Mutations in a nanobody against a bacterial LysM domain-containing protein

The starting design was a 116-residue nanobody set against a largely helical face of a bacterial LysM domain-containing protein. All structures and effects on binding described here came from computation, not experiment.

Target: MNKKFSCTAAVLFSVLCSQAVFAHCDTMDGPLIADAKKAIESNNVNYVLKWVAPESEKDIKQVFSLTMKVRTLNSDAKVLSDRYFFDTLVRIHRNGEGVPFTGVKPSGTPIDRKILAADKALAIGNLSPLNGLVPKDKTAEVQKRFDKALSLKKHDVNNVKAGRAYIEAYVQFFKFAEGEDEGNEHHHH

Starting nanobody: QVQLQESGGGLVQAGGSLRLSCAASGNILEDMIFGWYRQAPGKEREFVAGILGEGALYADSVKGRFTISRDNAKNTVYLQMNSLKPEDTAVYYCAALNFEEGKFYWGQGTQVTVSS

Predicted complex (target, then binder):
């Protein structure tokens, strides 16, 4: 059905409300694409390597290098090359999470308000945006995951291992806040 | 080298449909990226649609009305244009991007004219 649903190398499941826990990472205005734009703006692929497994880094570096080259040919080539880079990143990121790639969604795609609240909580450094959105029997675990993600948030962009630890904690936090179980915590049904 | 030839343009009444074709020849790779662009008189060329593997990308002005597709066996890319408006009047260009070589190719264009 819906949205419930993903296992360890997880497939399925998607939404929520529609949206899978990962729909937010699949949007043009989401955090992965934001880092991809920073990578392009600064000519530094390290902004995005934290979003993929170590064995995928070579492929991402190659696509990034080609994107930086192709995007200077003309503004028309830039449209296609930038979007190819974004699609490749999201696809490889989703594959690494064991879920299918269903395309990059446009900016303004509706996002579960618990996910937006989780993002705001990390931005301001406290859980108050999630007040009333998480069942009381889950607040201790939400706090635990929030504290871990927050402690890892500040890292050197060029320390990809530290960045990857943050992304793992970030995903674990908002997946739990949204109500979706991770495959490692228990299995899909 | 890659050559692109558009066809299927013409005159159509508002609300009507046209299907554009872009036949690609030469060293065509399965992972080539294709796009459609258009240029109305006195305006800059603008992106219309792109096909990136099995994914598709559309300009906001054509979403829900235009569909891009690709037939790899024929090395042909299509643009199905429905619910046409006079504002869609333009020369439509097919483009291909050989990402690995860093080469961007244009077709010669096909005229689409939508009359009110």
């Amino acid at each position: 059905m819906n949205k419930k649903f993903s296992c360890t190398a997880a497939v399925l499941f998607s939404v929520l409300c529609s949206q899978a826990v990962f729909a937010h990472c699949d949007t043009m205005d989401g955090p992965l694409i934001a880092d991809a734009k920073k990578a392009i703006e600064s000519n530094n692929v390290n902004y995005v390597l934290k979003w993929v497994a170590p064995e995928s880094e070579k492929d991402i570096k190659q696509v990034f290098s080609l994107t930086m080259k192709v995007r200077t040919l003309n503004s028309d080539a830039k449209v296609l090359s930038d979007r190819y880079f974004f699609d490749t990143l999201v696809r490889i990121h989703r594959n690494g999470e064991g879920v299918p790639f269903t395309g990059v969604k446009p900016s303004g795609t509706p996002i579960d308000r618990k996910i937006l609240a989780a993002d705001k909580a990390l931005a301001i450094g406290n859980l108050s945006p999630l007040n009333g959105l998480v069942p009381k029997d889950k607040t201790a675990e939400v706090q635990k995951r929030f504290d871990k993600a927050l402690s890892l948030k500040k890292h050197d962009v060029n320390n990809v291992k530290a960045g990857r630890a943050y992304i793992e904690a970030y995903v674990q936090f908002f997946k739990f806040a949204e109500g979706e179980d991770e495959g490692n915590e228990h299995h899909h049904h | 080298q890659v050559q692109l030839q558009e066809s299927g343009g013409g005159l159509v009444q508002a609300g009507g449909s046209l299907r554009l074709s872009c036949a690609a020849s030469g060293n065509i790779l399965e992972d080539m990226i294709f796009g459609w662009y258009r240029q109305a008189p006195g305006k800059e060329r603008e992106f219309v649609a792109g096909i990136l593997g099995e994914g598709a990308l559309y300009a906001d002005s054509v979403k829900g009305r235009f569909t891009i597709s690709r037939d790899n066996a024929k090395n042909t890319v299509y643009l199905q244009m429905n619910s046409l408006k006079p504002e869609d009047t333009a020369v439509y260009y097919c483009a291909a991007l050989n990402f690995e070589e860093g080469k961007f190719y244009w077709g010669q264009g096909t005229q689409v004219t939508v009359s009110s």

With each chain numbered sequentially, the nanobody's CDR3 residues Leu97 and Phe99 covered a mostly nonpolar target patch that included Leu66, Val70, Leu80 and Tyr84. Ile33 in CDR1 met target Leu80 and Tyr84, while Leu52 and Leu57 in CDR2 lay against target Arg83. Framework residues Tyr37, Arg45 and Trp106 gathered around target Asp76, as did Phe104 of CDR3.

Round 1 put phenylalanine in place of Leu57, alanine in place of Gly102 and valine in place of Lys103. With these mutations, predicted binding was stronger than for the starting design. Phe57 kept the contact with target Arg83 and added Leu80, Ala102 settled against target Lys69, and Val103 grazed target Leu73, although the nanobody's Leu52 left Arg83. Broader nonpolar coverage may have helped, but no single mutation could be credited. This variant became the current lead.

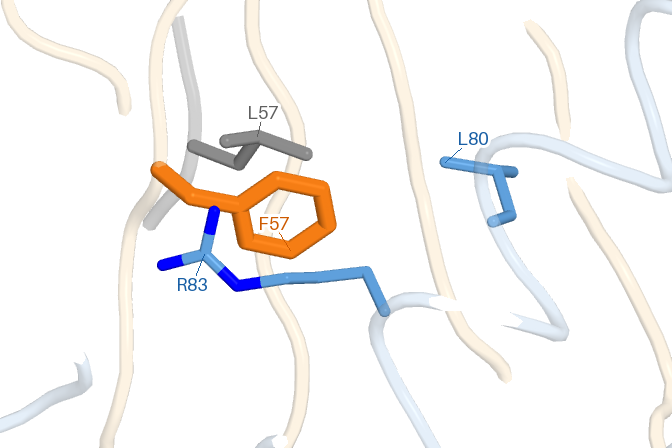
Phenylalanine in place of Leu57 near target Leu80 and Arg83, with the old side chain gray, the new one orange and target residues blue. Each close-up shows one of several predicted models, with close polar atoms joined by dashes; the text goes by what most predictions agree on, which may be fewer bonds.

Round 2 put tyrosine in place of Leu52, lysine in place of Leu97 and leucine in place of Phe99. Against the current lead, the variant was predicted to lose heavily on binding. It could not be placed reliably on the target. Leu97 had rested on target Val70, Leu80 and Ser81, so a charge there, beside a smaller residue at 99, plausibly disrupted the nonpolar core.

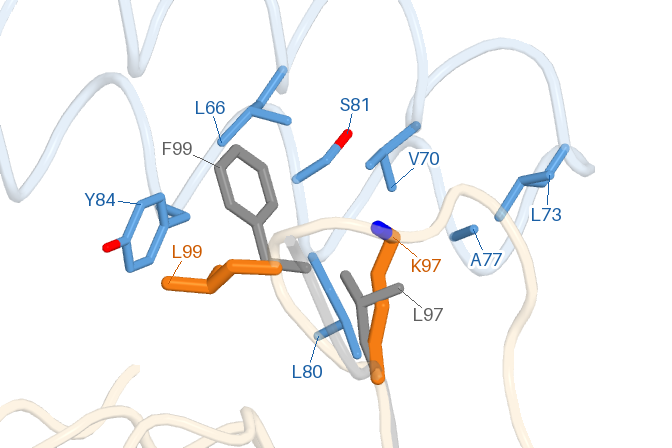
Leucine in place of Phe99 and lysine in place of Leu97, laid onto the earlier pose near target Leu66, Val70, Leu80 and Tyr84.

Round 3 put arginine in place of Leu97, valine in place of Phe99, and proline in place of both Glu100 and Phe104. Predicted engagement with the target faded sharply. No dependable pose emerged. Burying a charge, losing two aromatic rings and constraining CDR3 with prolines were all possible causes.

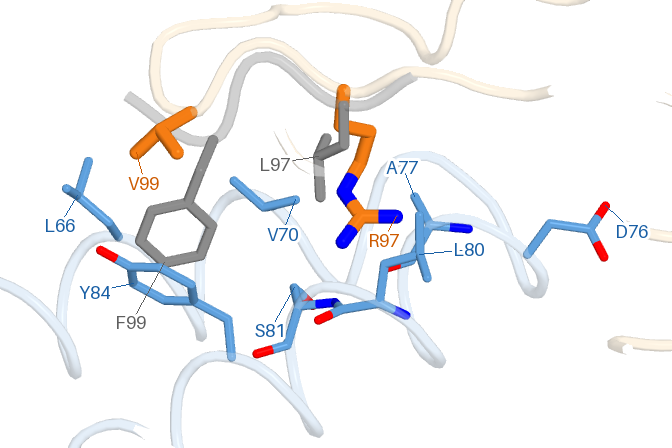
Valine in place of Phe99 and arginine in place of Leu97, laid onto the earlier pose near target Leu66, Val70, Leu80 and Tyr84.

Round 4 put methionine in place of Phe99. With this mutation, modelled binding was stronger than for the current lead. Met99 gave up target Val63 but still touched Leu66, Thr67, Val70, Ser81 and Tyr84. Since it gained no partners, its flexible chain may simply have fitted between the helices more comfortably than a rigid ring. This variant became the current lead.

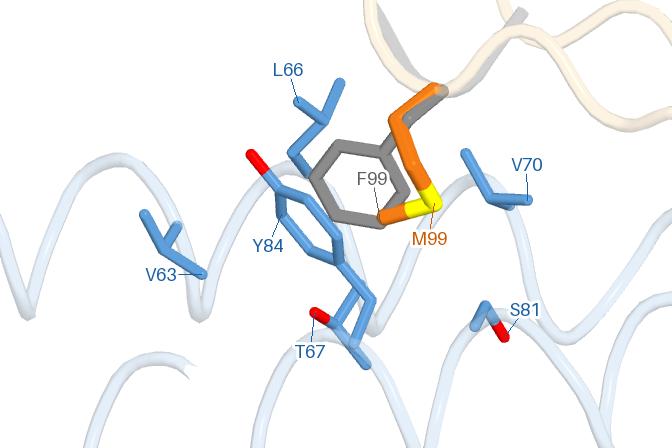
Methionine in place of Phe99 among target Val63, Leu66, Thr67, Val70, Ser81 and Tyr84.

Round 5 put methionine in place of Ile33, phenylalanine in place of Leu97 and aspartate in place of Ala102. The variant was predicted to lose to the current lead by a wide margin. Met33 kept the same partners and Asp102 formed a salt bridge with target Lys69, but the pose shifted. Phe97 traded target Leu80 and Ser81 for Leu73, and the nanobody's Met99 lost Val70 and Ser81. The ring may have been too bulky for the core, a cost that new CDR2 contacts apparently did not repay.

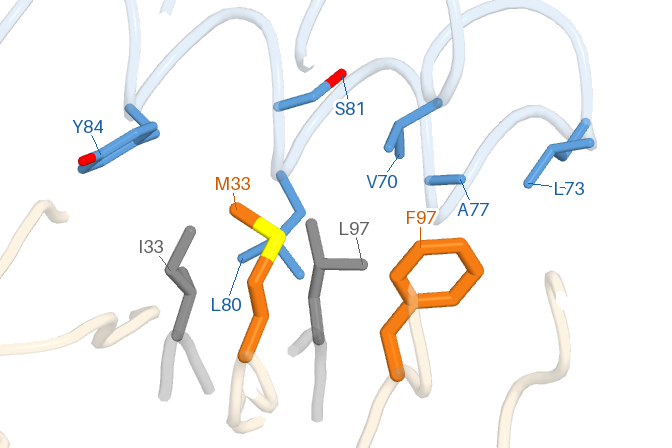
Phenylalanine in place of Leu97 and methionine in place of Ile33 near target Val70, Leu73, Leu80 and Tyr84.

Round 6 put tryptophan in place of Leu52, serine in place of Phe57 and aspartate in place of Leu97. Computed engagement fell steeply. The model gave no trustworthy pose. A carboxylate facing target Val70 and Leu80 was a likely liability, though the altered CDR2 could also have contributed.

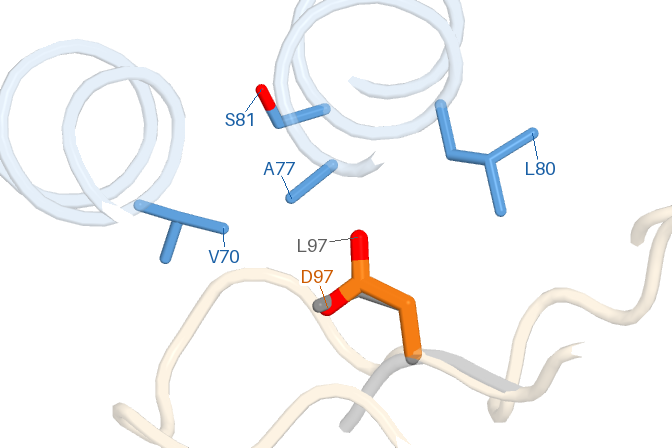
Aspartate in place of Leu97, laid onto the earlier pose near target Val70, Ala77, Leu80 and Ser81.

Round 7 put tyrosine in place of Met99. With this mutation, predicted binding was far weaker than for the current lead. Tyr99 kept most of methionine's partners but lost target Thr67, and the nanobody's Leu97 lost Ser81, while some contacts formed elsewhere. These modest changes hardly explained so large a drop. Phenylalanine had been tolerated here, so the added hydroxyl may have been crowded or poorly paired.

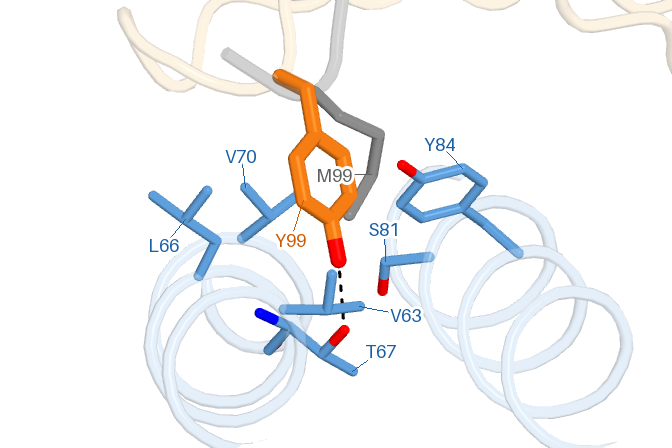
Tyrosine in place of Met99 near target Leu66, Thr67, Val70, Ser81 and Tyr84.

Round 8 put valine in place of Phe34. The variant was predicted to roughly tie with the current lead on binding. Neither side chain touched the target consistently, which probably explained the indifference. The mutation was not carried forward.

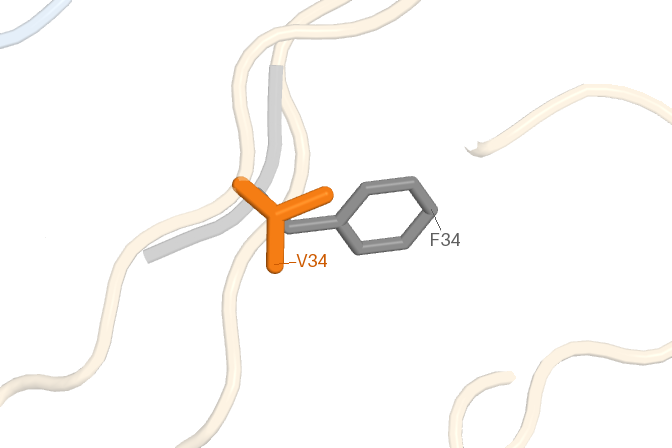
Valine in place of Phe34, with no target residue close enough to be drawn.

Round 9 put glutamate in place of Phe57. Predicted engagement with the target faded. Glu57 formed a salt bridge with target Arg83, but gave up the ring's packing on Leu80 and brought its negative charge close to target Asp87. Lost packing and repulsion seemed to outweigh the new ion pair.

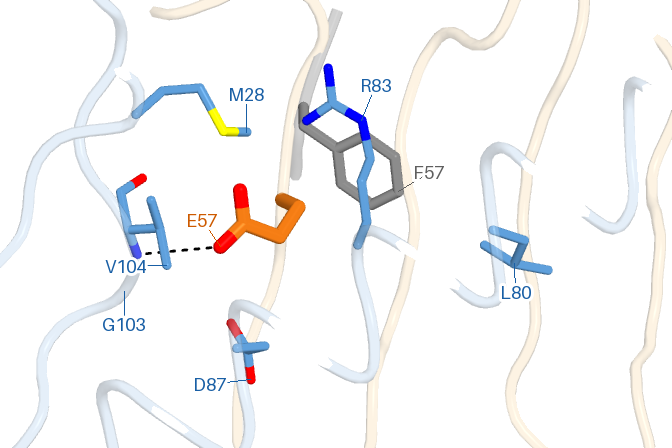
Glutamate in place of Phe57 near target Leu80, Arg83 and Asp87.

Round 10 put threonine in place of Phe34, phenylalanine in place of Leu52 and isoleucine in place of Met99. With these mutations, expected binding was weaker than for the current lead. Thr34 only brushed target Leu80, Phe52 lost Asp87, and Ile99 no longer reached Thr67 or Ser81. The nanobody's Leu97 also slipped off Leu80. Shorter, branched isoleucine may have filled the site less well, though it was not tested alone.

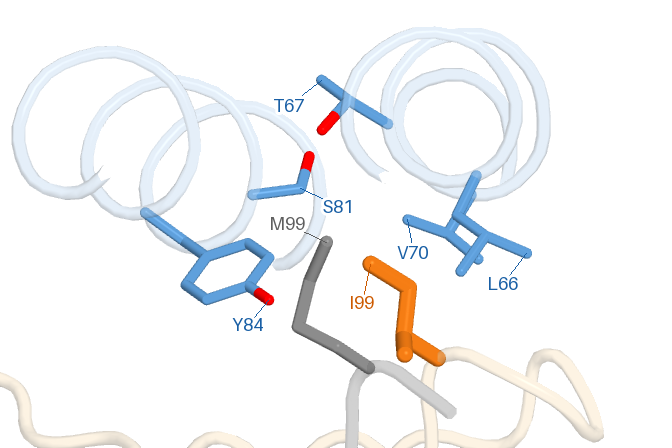
Isoleucine in place of Met99 near target Leu66, Thr67, Val70, Ser81 and Tyr84.

Round 11 put leucine in place of Phe34 and glycine in place of both Leu52 and Phe57. The variant was predicted to lose to the current lead on binding. Gly52 gave up target Tyr84 and Asp87, Gly57 kept only a faint touch on Arg83, and Leu34 merely skimmed Leu80. Stripping the CDR2 side chains probably left this stretch of helix poorly covered.

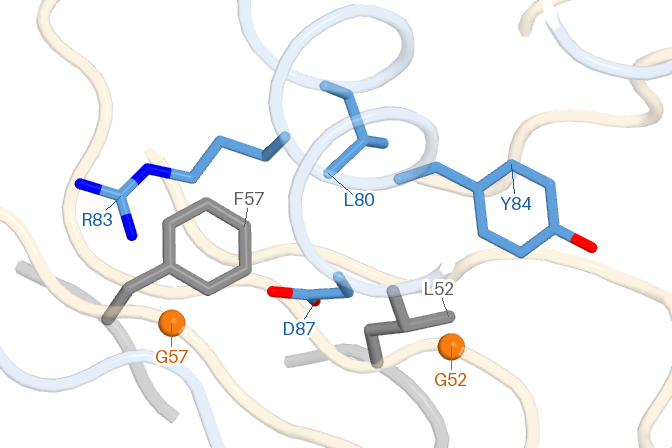
Glycine in place of Phe57 and Leu52 near target Leu80, Arg83, Tyr84 and Asp87.

Round 12 put tyrosine in place of Ile33. Modelled engagement dropped sharply. Both residues lay against target Leu80 and Tyr84, so the contacts did not explain the result. A large ring with a polar tip may have been hard to accommodate where a compact aliphatic chain had fitted.

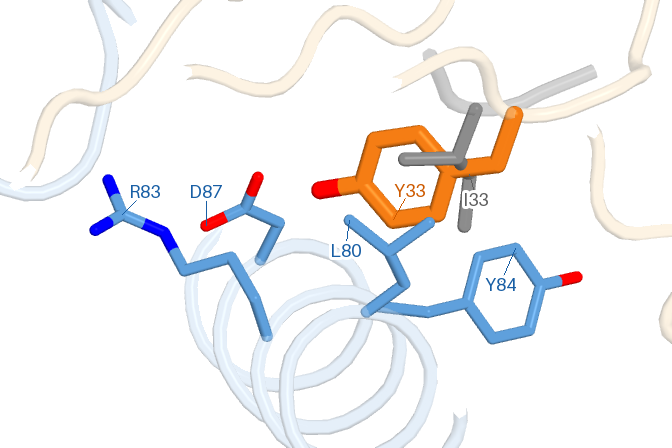
Tyrosine in place of Ile33 near target Leu80, Arg83, Tyr84 and Asp87.

Round 13 put tyrosine in place of both Leu52 and Phe104, and aspartate in place of Phe57. With these mutations, predicted binding was weaker than for the current lead. Tyr52 spread onto target Leu80 and Arg83, and Tyr104 stayed on Asp76 and Ala77. Asp57 made a salt bridge with Arg83 but lost Leu80, much as glutamate had, which made it a plausible but unproven cause.

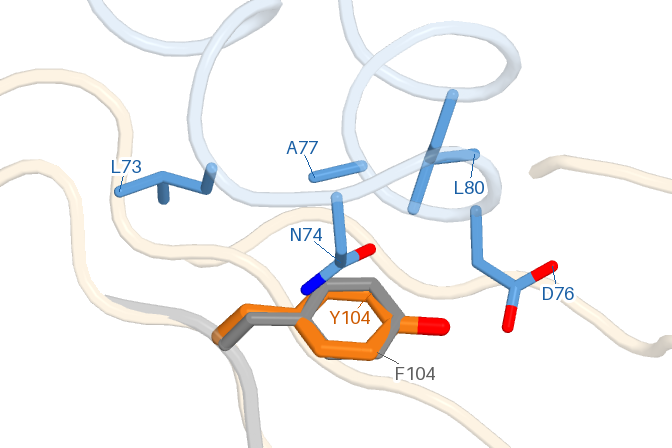
Tyrosine in place of Phe104 near target Asn74, Asp76 and Ala77.

Round 14 put glutamate in place of Phe104. Against the current lead, this mutation was predicted to lose on binding. Glu104 gained a hydrogen bond to target Asn74 but abandoned the packing on Asp76 and Ala77. The ring's cover was apparently worth more than that bond, and an acid may be unwelcome near Asp76.

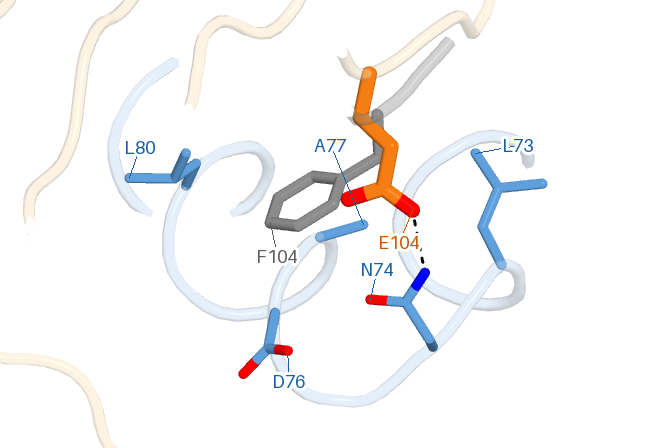
Glutamate in place of Phe104 near target Asn74, Asp76 and Ala77.

Round 15 put tyrosine in place of Ile33, glutamate in place of Phe57 and glutamine in place of Leu97. Predicted engagement faded severely. No reliable pose was found. The first two mutations had each been unfavorable alone without abolishing the pose, so their combination or the polar amide in the core could have been responsible.

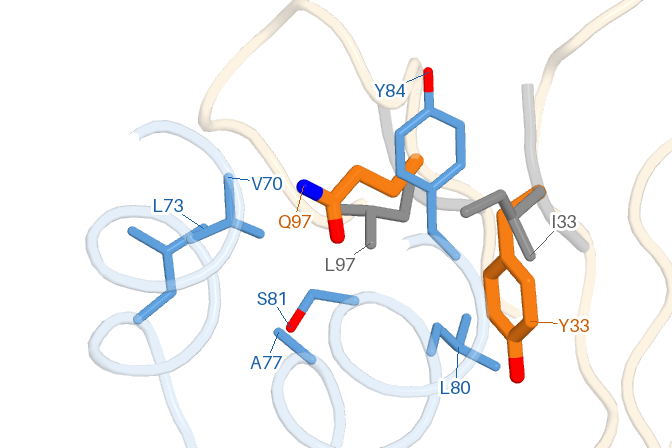
Glutamine in place of Leu97 and tyrosine in place of Ile33, laid onto the earlier pose near target Val70, Leu80 and Tyr84.

Round 16 put valine in place of Phe57, threonine in place of Leu97, phenylalanine in place of Met99 and tyrosine in place of Phe104. With these mutations, computed binding was far weaker than for the current lead. The variant had no convincing placement. Phe99 and Tyr104 had each appeared in designs that held a pose, which cast suspicion on the smaller residues at 57 and 97, both formerly covering target Leu80.

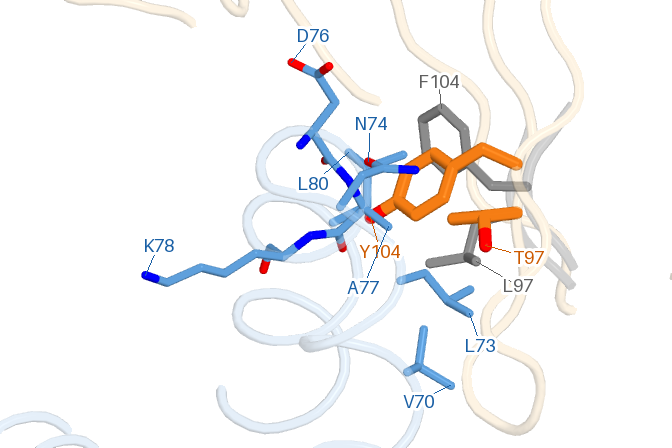
Tyrosine in place of Phe104 and threonine in place of Leu97, laid onto the earlier pose near target Val70, Asp76, Ala77 and Leu80.

Round 17 put leucine in place of Ile33, arginine in place of Leu52, aspartate in place of Glu54 and leucine in place of Gly55. The variant was predicted to beat the current lead on binding. Positions 54 and 55 had made no steady contact, but Asp54 now formed a salt bridge with target Arg91, and Leu55 nestled against target Tyr84, Asp87, Thr88, Arg91 and Phe101. Arg52 left Asp87 but hydrogen-bonded to Tyr84, and Leu33 kept isoleucine's partners. The nanobody's Phe57 spread onto Tyr84 and Asp87, while Leu97 and Met99 lost Ser81. The wider CDR2 footprint probably drove the gain, though no mutation was isolated. All four were kept.

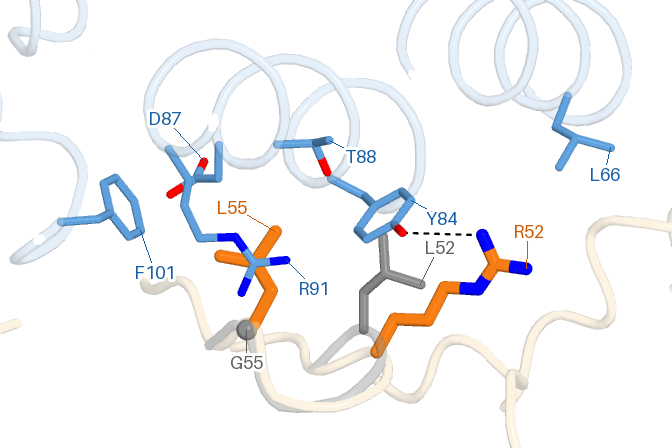
Leucine in place of Gly55 and arginine in place of Leu52 near target Tyr84, Asp87, Thr88, Arg91 and Phe101, with the old binder laid onto the new pose.

That variant, carrying the mutations from rounds 1, 4 and 17, was the best overall. It had a confidently modelled interface and was predicted to bind far better than the starting design.

Final nanobody: QVQLQESGGGLVQAGGSLRLSCAASGNILEDMLFGWYRQAPGKEREFVAGIRGDLAFYADSVKGRFTISRDNAKNTVYLQMNSLKPEDTAVYYCAALNMEEAVFYWGQGTQVTVSS

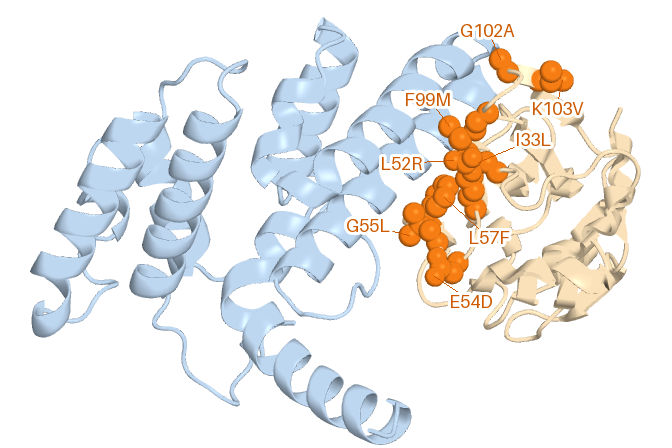
The final complex, with the target pale blue, the nanobody pale orange and side chains that differ from the start shown as orange spheres.

The predictions favored a close-fitting aliphatic core over target Leu66, Val70, Leu80 and Tyr84, supplied by nanobody Leu97, Met99, and leucine or isoleucine at 33. Tyrosine at either 33 or 99 was very costly. Every variant that replaced Leu97 fared far worse, although each also carried other mutations.

Around that core, the predictions favored phenylalanine at nanobody position 57, over target Leu80 and Arg83, and at 104, over Asp76 and Ala77. The best design also reached toward target Arg91 and Phe101 with Asp54 and Leu55, bonded to Tyr84 through Arg52, and retained the untested framework contacts of Tyr37, Arg45 and Trp106 with Asp76. Polar contacts looked most useful when added alongside nonpolar packing, while giving up that packing for a salt bridge or hydrogen bond was predicted to weaken binding.